The target is the G-type lectin S-receptor-like serine/threonine-protein kinase SD3-1 (SD31) of Arabidopsis thaliana.

Target sequence: EIQLGSKLVVGENTLWVSNNGDFALGFFNPPGLLNRFSIGIWFNSNSIPYDQRKVVWVAGAGVVVSDNSSYFELTRNGELVLFDSLLGVPVWNSKTNRFSVSSALLRDDGNLVLLKDREEIVWQSFG

Starting antibody Fv, numbered sequentially along each chain: VH: QVQLQESGPGLVKPSQTLSLTCSFSGFSLSTRGYYVGWIRQPSGKGLEWLAHIYYSGYTSYNPSLKSRLTISKDTSKNQVSLKITSVTAADTAVYFCARVRYDWFRGYTAMDVWGQGTLVTVSS VL: DIQMTQSTSSLSASVGDRVTITCRASQSISNYLSWYQQKPGKAVKLLIYDASNLETGVPSRFSGSGSGTDYTLTISSLQQEDFATYFCQQYDNYPLTFGQGTKLEIK

Here is the predicted structure of the unmutated complex.
């Protein structure tokens, strides 16, 4: 379960992983873009190289950030924010700051959900 | 030991197709981690990137030359080839191949190993 | 296209000198910049990647610095083997582009 204030940074090679390990969420460099990075969810198999794994969701329909200090955060206000540190602006957010989000979960079906009271789904990636 | 070596025809007549081969050892394009690219240097001029190819078959080309370029690989032979169609004297240059490190998380980096280059002259 | 400019085409220097070579990009390149050394008859050698990271096997007298549009290669104490042409390259956006080079010559 992903707590408020949790953060992924481009280049730090850290992931949010489902409980059974089948899905991962993290930054990746989309093929055909030099050093531009998206947040995506992919099927997480140790037998398949990362760049052959199927990406099942991308934040903001493929918006990108441009440098290695950019980040993706579940804010203390319960919002998912993709922030471009070079531009100094958010490029996408979940718009959930008024939803009383208590945590996030990457489910074993690959769906990223935001939870109220650690139980009620108030936002999901597969909308 | 990572090594790349270019081979080509030396002399090509105008309007013909220039074919170049990069043979390499010490790494493979059968698995992830590397691009191989082509760069040229005309006499008395700077370096010009032409194209590169990833192990998956993904390619990218310099848009100023894209209509004339084809890059391909033969992973079983550890070779990458470049073809340039309809050559003119402006295509006379030393041609280099180079390896580039790529990582899913960190992206594309610099050309870490180069071949020694092969001169191609376009002359009638 | 991102233009890379090395304002100095040649430099004369002596062994032991501190040498600085500059490179300017036409737009910010987010430190996606490399420095190469080219000598006649030798393969091109990577010195610095990501603006400041020293490639394995490159002597520590080489260093890179800079950000945004302005980047610098420094050789802290020039050695005989360092006389060569040096060029920068950006890999922030396609097409990949190079500076025109700076030739470092014996004074």
């Amino acid at each position: 379960e992903i707590q408020l204030g949790s953060k992924l940074v481009v280049g730090e090679n850290t992931l949010w992983v489902s409980n059974n390990g089948d899905f991962a969420l993290g930054f990746f460099n989309p093929p055909g873009l030099l050093n531009r990075f998206s947040i995506g969810i992919w099927f997480n198999s140790n037998s398949i190289p990362y760049d052959q794994r199927k990406v099942v969701w991308v934040a903001g329909a493929g918006v990108v950030v441009s440098d290695n200090s950019s980040y993706f955060e579940l804010t203390r206000n319960g919002e998912l924010v993709l922030f471009d540190s070079l531009l100094g602006v958010p490029v996408w957010n979940s718009k959930t700051n008024r939803f009383s989000v208590s945590s996030a979960l990457l489910r074993d079906d690959g769906n990223l959900v935001l939870l109220k009271d650690r139980e009620e789904i108030v936002w999901q990636s597969f909308g | 030991q990572v090594q790349l070596q270019e081979s080509g025809p030396g002399l090509v007549k105008p309007s013909q197709t220039l074919s170049l081969t990069c043979s390499f050892s010490g790494f493979s394009l059968s698995t992830r981690g590397y691009y191989v690219g082509w760069i040229r240097q005309p006499s008395g001029k700077g370096l010009e990137w032409l194209a590169h190819i990833y192990y998956s078959g993904y390619t990218s080309y310099n848009p100023s030359l894209k209509s004339r370029l084809t890059i391909s690989k033969d992973t079983s032979k550890n070779q990458v080839s470049l073809k340039i169609t309809s050559v003119t004297a402006a295509d006379t240059a030393v041609y280099f191949c180079a390896r580039v490190r790529y990582d899913w998380f960190r992206g594309y980096t610099a050309m870490d190993v180069w071949g020694q280059g092969t001169l191609v002259t376009v002359s009638s | 296209d991102i233009q890379m400019t090395q304002s100095t085409s040649s430099l004369s220097a002596s062994v032991g000198d501190r040498v600085t070579i500059t490179c300017r990009a036409s737009q910010s390149i987010s430190n996606y910049l490399s420095w190469y050394q080219q000598k006649p008859g030798k393969a091109v050698k990577l010195l610095i990647y990501d603006a400041s990271n020293l490639e394995t096997g490159v002597p520590s007298r080489f260093s890179g610095s800079g950000s945004g549009t302005d980047y610098t290669l420094t050789i802290s104490s020039l050695q005989q083997e360092d006389f060569a042409t040096y060029f920068c390259q950006q890999y922030d956006n396609y097409p990949l582009t190079f500076g025109q080079g700076t030739k470092l010559e014996i004074k």

All structures are computed, and the effects on binding are predictions that have not been tested by experiment.

## Trial 1: heavy R106Q + light Y94W

In the starting design, heavy R106 in CDR-H3 grazes target G11, N35 and F37, and light Y94 in CDR-L3 rests against target L34. The pair is predicted to be strongly deleterious and is dropped. Light W94 adds a hydrogen bond to the target G32 backbone, but heavy F105 loses target N13 and L15. That lost packing may contribute, although neither mutation can be blamed individually.

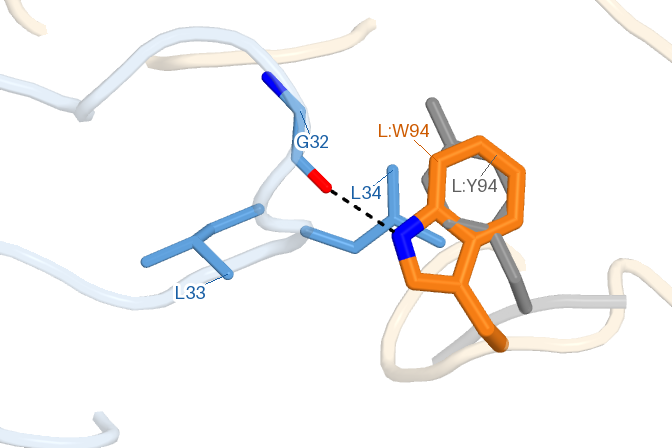
Light Y94W near target G32, L33 and L34, with the old side chain gray, the new one orange and the target blue. Here and below, any dashes link polar atoms that lie close in one sampled model; the description keeps to bonds found in a majority of the models.

## Trial 2: heavy W104F + F105W

Within CDR-H3, heavy W104 lies against target F28, W42, Y50, D51 and V55, and heavy F105 against target N13, L15, W42 and Y50. Exchanging the rings is predicted to be strongly deleterious, so the starting design remains the current lead. Heavy F104 keeps a backbone hydrogen bond with target N29 but loses D51 and V55, while heavy W105 loses target W42. This largely hydrophobic patch probably selects for ring size and shape as well as aromatic character.

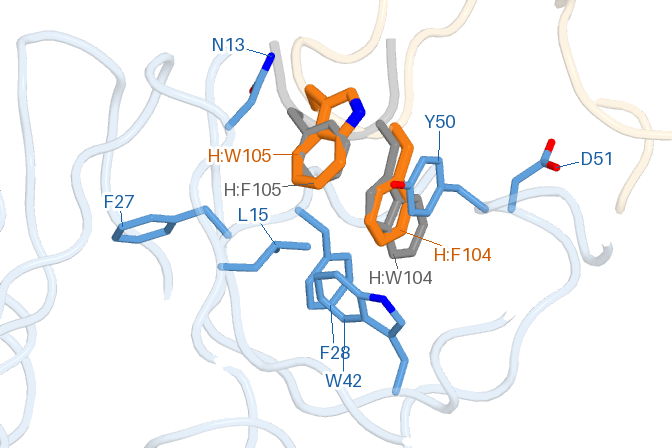
Heavy W104F + F105W among target N13, L15, F28, W42, Y50 and D51.

## Trial 3: heavy Y108W

Heavy Y108 in CDR-H3 contacts target L34 and hydrogen-bonds through its backbone to target N35. Tryptophan is predicted to be strongly deleterious here and is not kept. Both interactions persist, so the contacts do not explain the penalty; the larger ring may be harder to accommodate.

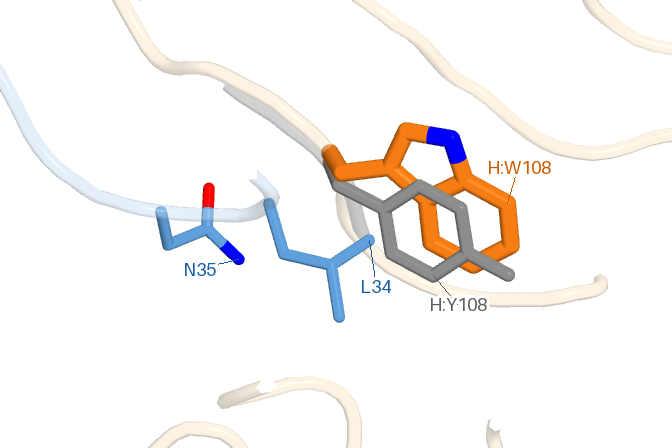
Heavy Y108W beside target L34 and N35.

## Trial 4: heavy Y58I + R106Q

Heavy Y58 in CDR-H2 sits against target G32, while heavy R106 has only marginal contact with target G11, N35 and F37. Together the mutations are predicted to be beneficial, and the variant becomes the current lead. Heavy I58 meets target P31, and heavy Q106 hydrogen-bonds to the target G11 backbone. A branched aliphatic side chain plausibly suits the nonpolar proline ring, but the two contributions are not separated.

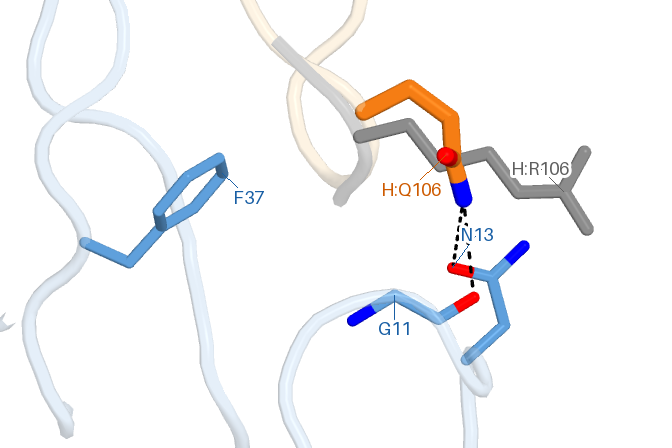
Heavy R106Q with target G11, N13 and F37.

## Trial 5: heavy H52Y + I58Y + Q106R

Heavy H52 in CDR-H2 has no persistent target contact; heavy I58 touches target P31, and heavy Q106 bonds to the target G11 backbone. The combination is predicted to be deleterious, leaving the current lead in place. Heavy R106 preserves that bond, heavy Y58 returns to target G32, and heavy Y52 remains unengaged. Heavy Y54 and Y102 lose target P31, and heavy Y35 loses its bond to the target G32 backbone, suggesting a poorer fit around this loop.

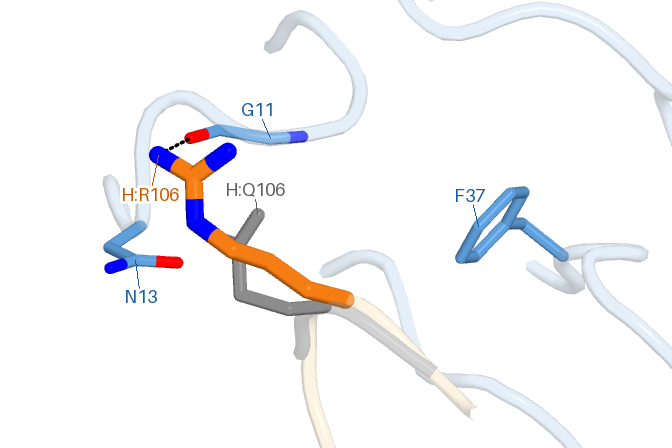
Heavy Q106R with target G11, N13 and F37.

## Trial 6: heavy R32T

Heavy R32 in CDR-H1 lies along target P49 and D51. Its replacement is predicted to be beneficial and is carried forward. Heavy T32 retains target P49 and forms a hydrogen bond to D51. The short side chain likely places its hydroxyl well for the aspartate while still offering nonpolar surface to the proline.

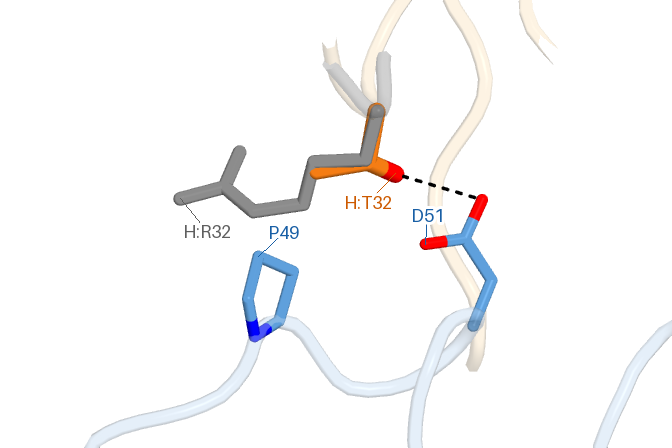
Heavy R32T beside target P49 and D51.

## Trial 7: heavy Y35S + Q106H

In the current lead, heavy Y35 in CDR-H1 hydrogen-bonds to the target G32 backbone, and heavy Q106 to target N13 and the G11 backbone. This variant is predicted to be strongly deleterious and is discarded. Heavy S35 has no stable contact, heavy H106 keeps only the bond to target N13, and heavy T32 and Y54 lose their bonds to target D51. Serine is probably too short to replace the tyrosine, though histidine may share responsibility.

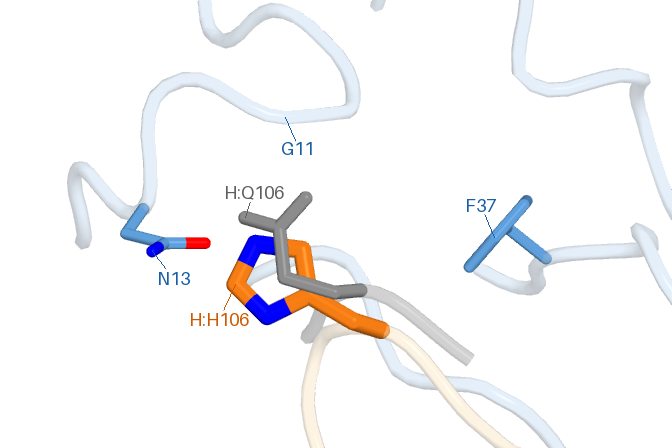
Heavy Q106H with target G11, N13 and F37.

## Trial 8: heavy T32S + light Y94W

Heavy T32 touches target P49 and bonds to D51; light Y94 touches target L34 and now bonds to the G32 backbone. The predicted effect is neutral, and neither mutation is retained. Heavy S32 keeps the bond to target D51 but leaves P49, and light W94 reproduces the tyrosine's contacts. Conserved hydrogen bonding may explain the tolerance, even as heavy Y55 loses its bond to target Q52 and light L96 loses target L34.

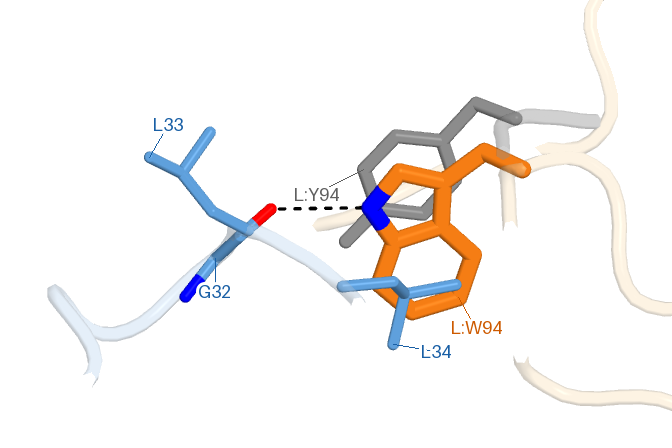
Light Y94W near target G32, L33 and L34.

## Trial 9: heavy T32S

Heavy T32, in contact with target P49 and D51, is now mutated alone. Serine is predicted to be neutral, so threonine stays. Heavy S32 again bonds to target D51 and shifts its packing from P49 to that aspartate. The threonine methyl group thus appears dispensable, and comparison with trial 8 suggests that light Y94W has little effect in this background.

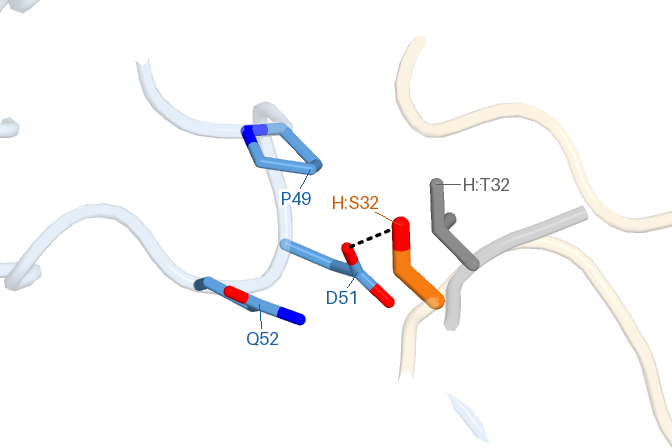
Heavy T32S beside target P49, D51 and Q52.

## Trial 10: heavy S60N + light D92N

Heavy S60 in CDR-H2 skims target G32, and light D92 in CDR-L3 engages target R36 through a salt bridge and a backbone hydrogen bond. The pair is predicted to be slightly beneficial and joins the current lead. Heavy N60 settles against target G32 and bonds to its backbone, while light N92 trades target R36 for packing and a hydrogen bond with N35. The new amide interactions may narrowly outweigh the lost salt bridge and other lost contacts, but neither mutation is tested alone.

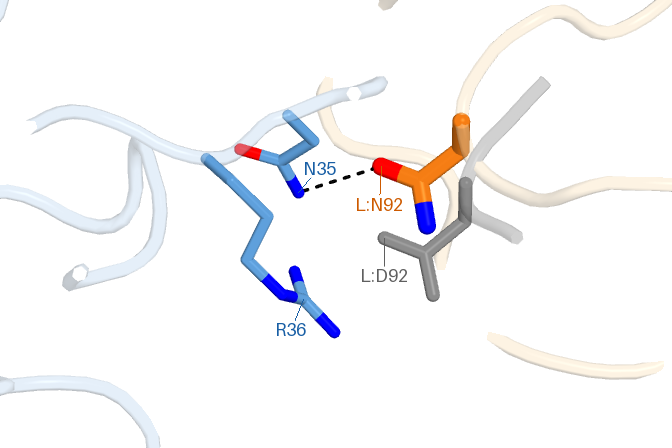
Light D92N beside target N35 and R36.

## Trial 11: heavy T32S + heavy Q106R + light S34N

Heavy T32 engages target P49 and D51, heavy Q106 now only brushes target G11, N13 and F37, and light S34 in CDR-L1 has no lasting contact. These changes are predicted to be neutral overall, and the current lead stands. Heavy R106 forms a salt bridge with target D67, heavy S32 retains only faint contact, and light N34 gains none. The salt bridge and new backbone bonds from heavy T31 and G33 to target Q52 and D51, respectively, may offset the losses.

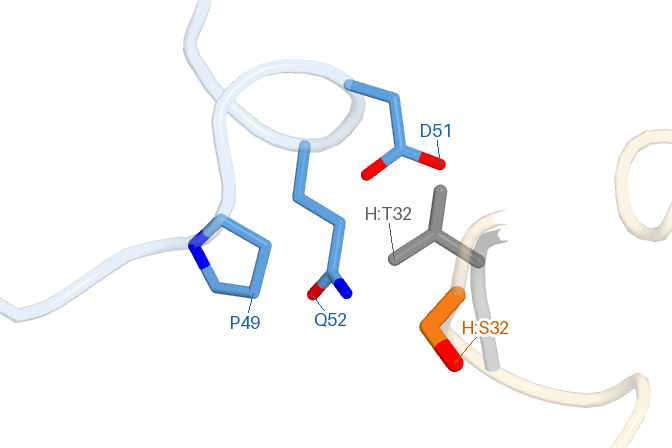
Heavy T32S with target P49, D51 and Q52.

## Trial 12: heavy L29F + Q106R

Heavy L29 in CDR-H1 makes no sustained target contact, and heavy Q106 lies loosely near target G11, N13 and F37. Mutating both is predicted to be neutral, and the variant is set aside. Heavy F29 remains unengaged, while heavy R106 pairs with target D67. Heavy T32 loses target P49 and D51 as the neighboring binder backbone gains bonds to target D51 and Q52, so gains and losses may cancel.

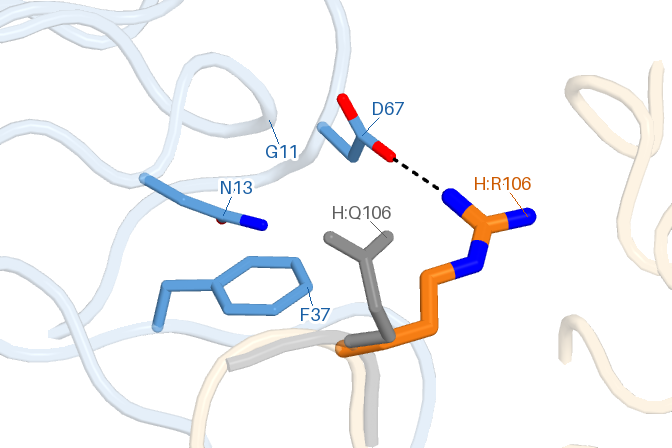
Heavy Q106R with target G11, N13, F37 and D67.

## Trial 13: heavy S30T + T32S + Q106R

Heavy S30 in CDR-H1 lacks a regular target partner, heavy T32 holds target P49 and D51, and heavy Q106 grazes target G11, N13 and F37. The prediction is neutral, with no change to the current lead. Heavy T30 adds no contact, heavy S32 scarcely reaches target D51 and Q52, and heavy R106 bridges to target D67. The charge pair may compensate for reduced packing, including that of heavy N60 and light N92.

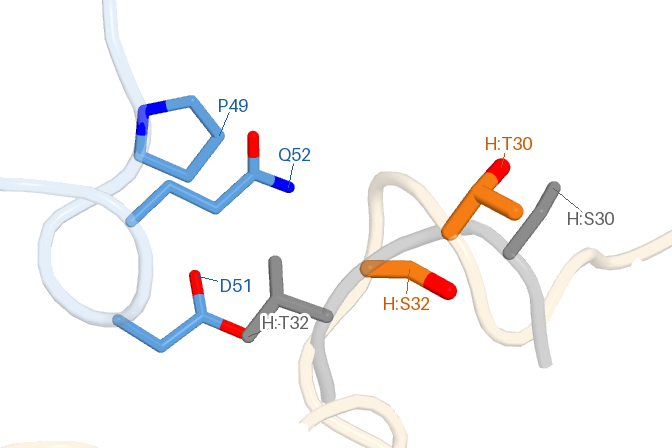
Heavy S30T + T32S near target P49, D51 and Q52.

## Trial 14: heavy V100I + Q106R

Heavy V100 in CDR-H3 has no consistent target contact, and heavy Q106 lightly touches target G11, N13 and F37. This pair is predicted to be neutral and is not adopted. Heavy I100 stays off the interface, and heavy R106 forms the salt bridge with target D67. Any gain may be balanced by heavy N60 and light N92 losing their packing against target G32 and N35, respectively.

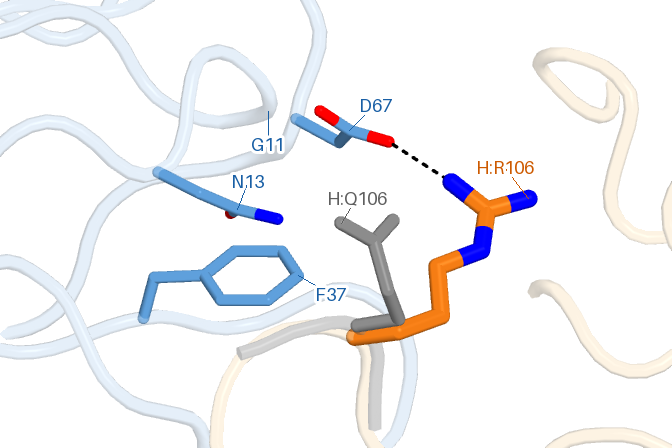
Heavy Q106R near target G11, N13, F37 and D67.

## Final design and target preferences

The best design is that of trial 10, carrying heavy R32T + Y58I + S60N + R106Q and light D92N. Together these mutations are predicted to be strongly beneficial relative to the start, and the interface is modeled with confidence.

Final sequence: VH: QVQLQESGPGLVKPSQTLSLTCSFSGFSLSTTGYYVGWIRQPSGKGLEWLAHIYYSGITNYNPSLKSRLTISKDTSKNQVSLKITSVTAADTAVYFCARVRYDWFQGYTAMDVWGQGTLVTVSS VL: DIQMTQSTSSLSASVGDRVTITCRASQSISNYLSWYQQKPGKAVKLLIYDASNLETGVPSRFSGSGSGTDYTLTISSLQQEDFATYFCQQYNNYPLTFGQGTKLEIK

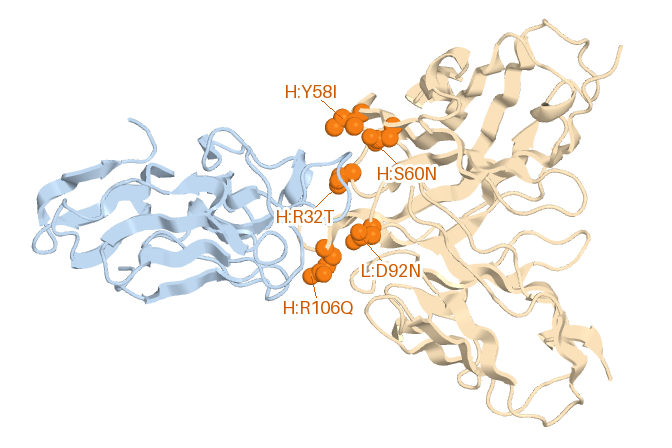
The final complex, with the target pale blue, the binder pale orange and the side chains that differ from the start as orange spheres.

The predictions favor an aromatic CDR-H3 with specific ring shapes. Heavy W104 and F105 cover the target patch around F28, W42 and Y50, heavy Y102 engages target N29, P31 and D51, and heavy Y108 covers target L34. Beside target D51, a small hydroxyl side chain is preferred to arginine at heavy 32, with threonine and serine about equal.

Along the target loop from P31 to N35, the favored design combines nonpolar packing with uncharged hydrogen bonding. Heavy I58 and Y54 meet target P31; heavy Y35, heavy N60 and light Y94 bond to the target G32 backbone; and light N92 bonds to target N35. Support for the isoleucine and the asparagines comes only from combined mutations.

The models disfavor exchanging the rings at heavy 104 and 105, placing tryptophan at heavy 108, and combining heavy Y35S + Q106H. Light Y94W offers no predicted gain and is strongly deleterious alongside heavy R106Q in the starting background. Salt bridges appear optional: the one to target R36 can be traded away, and variants that gain one to target D67 show no net predicted benefit.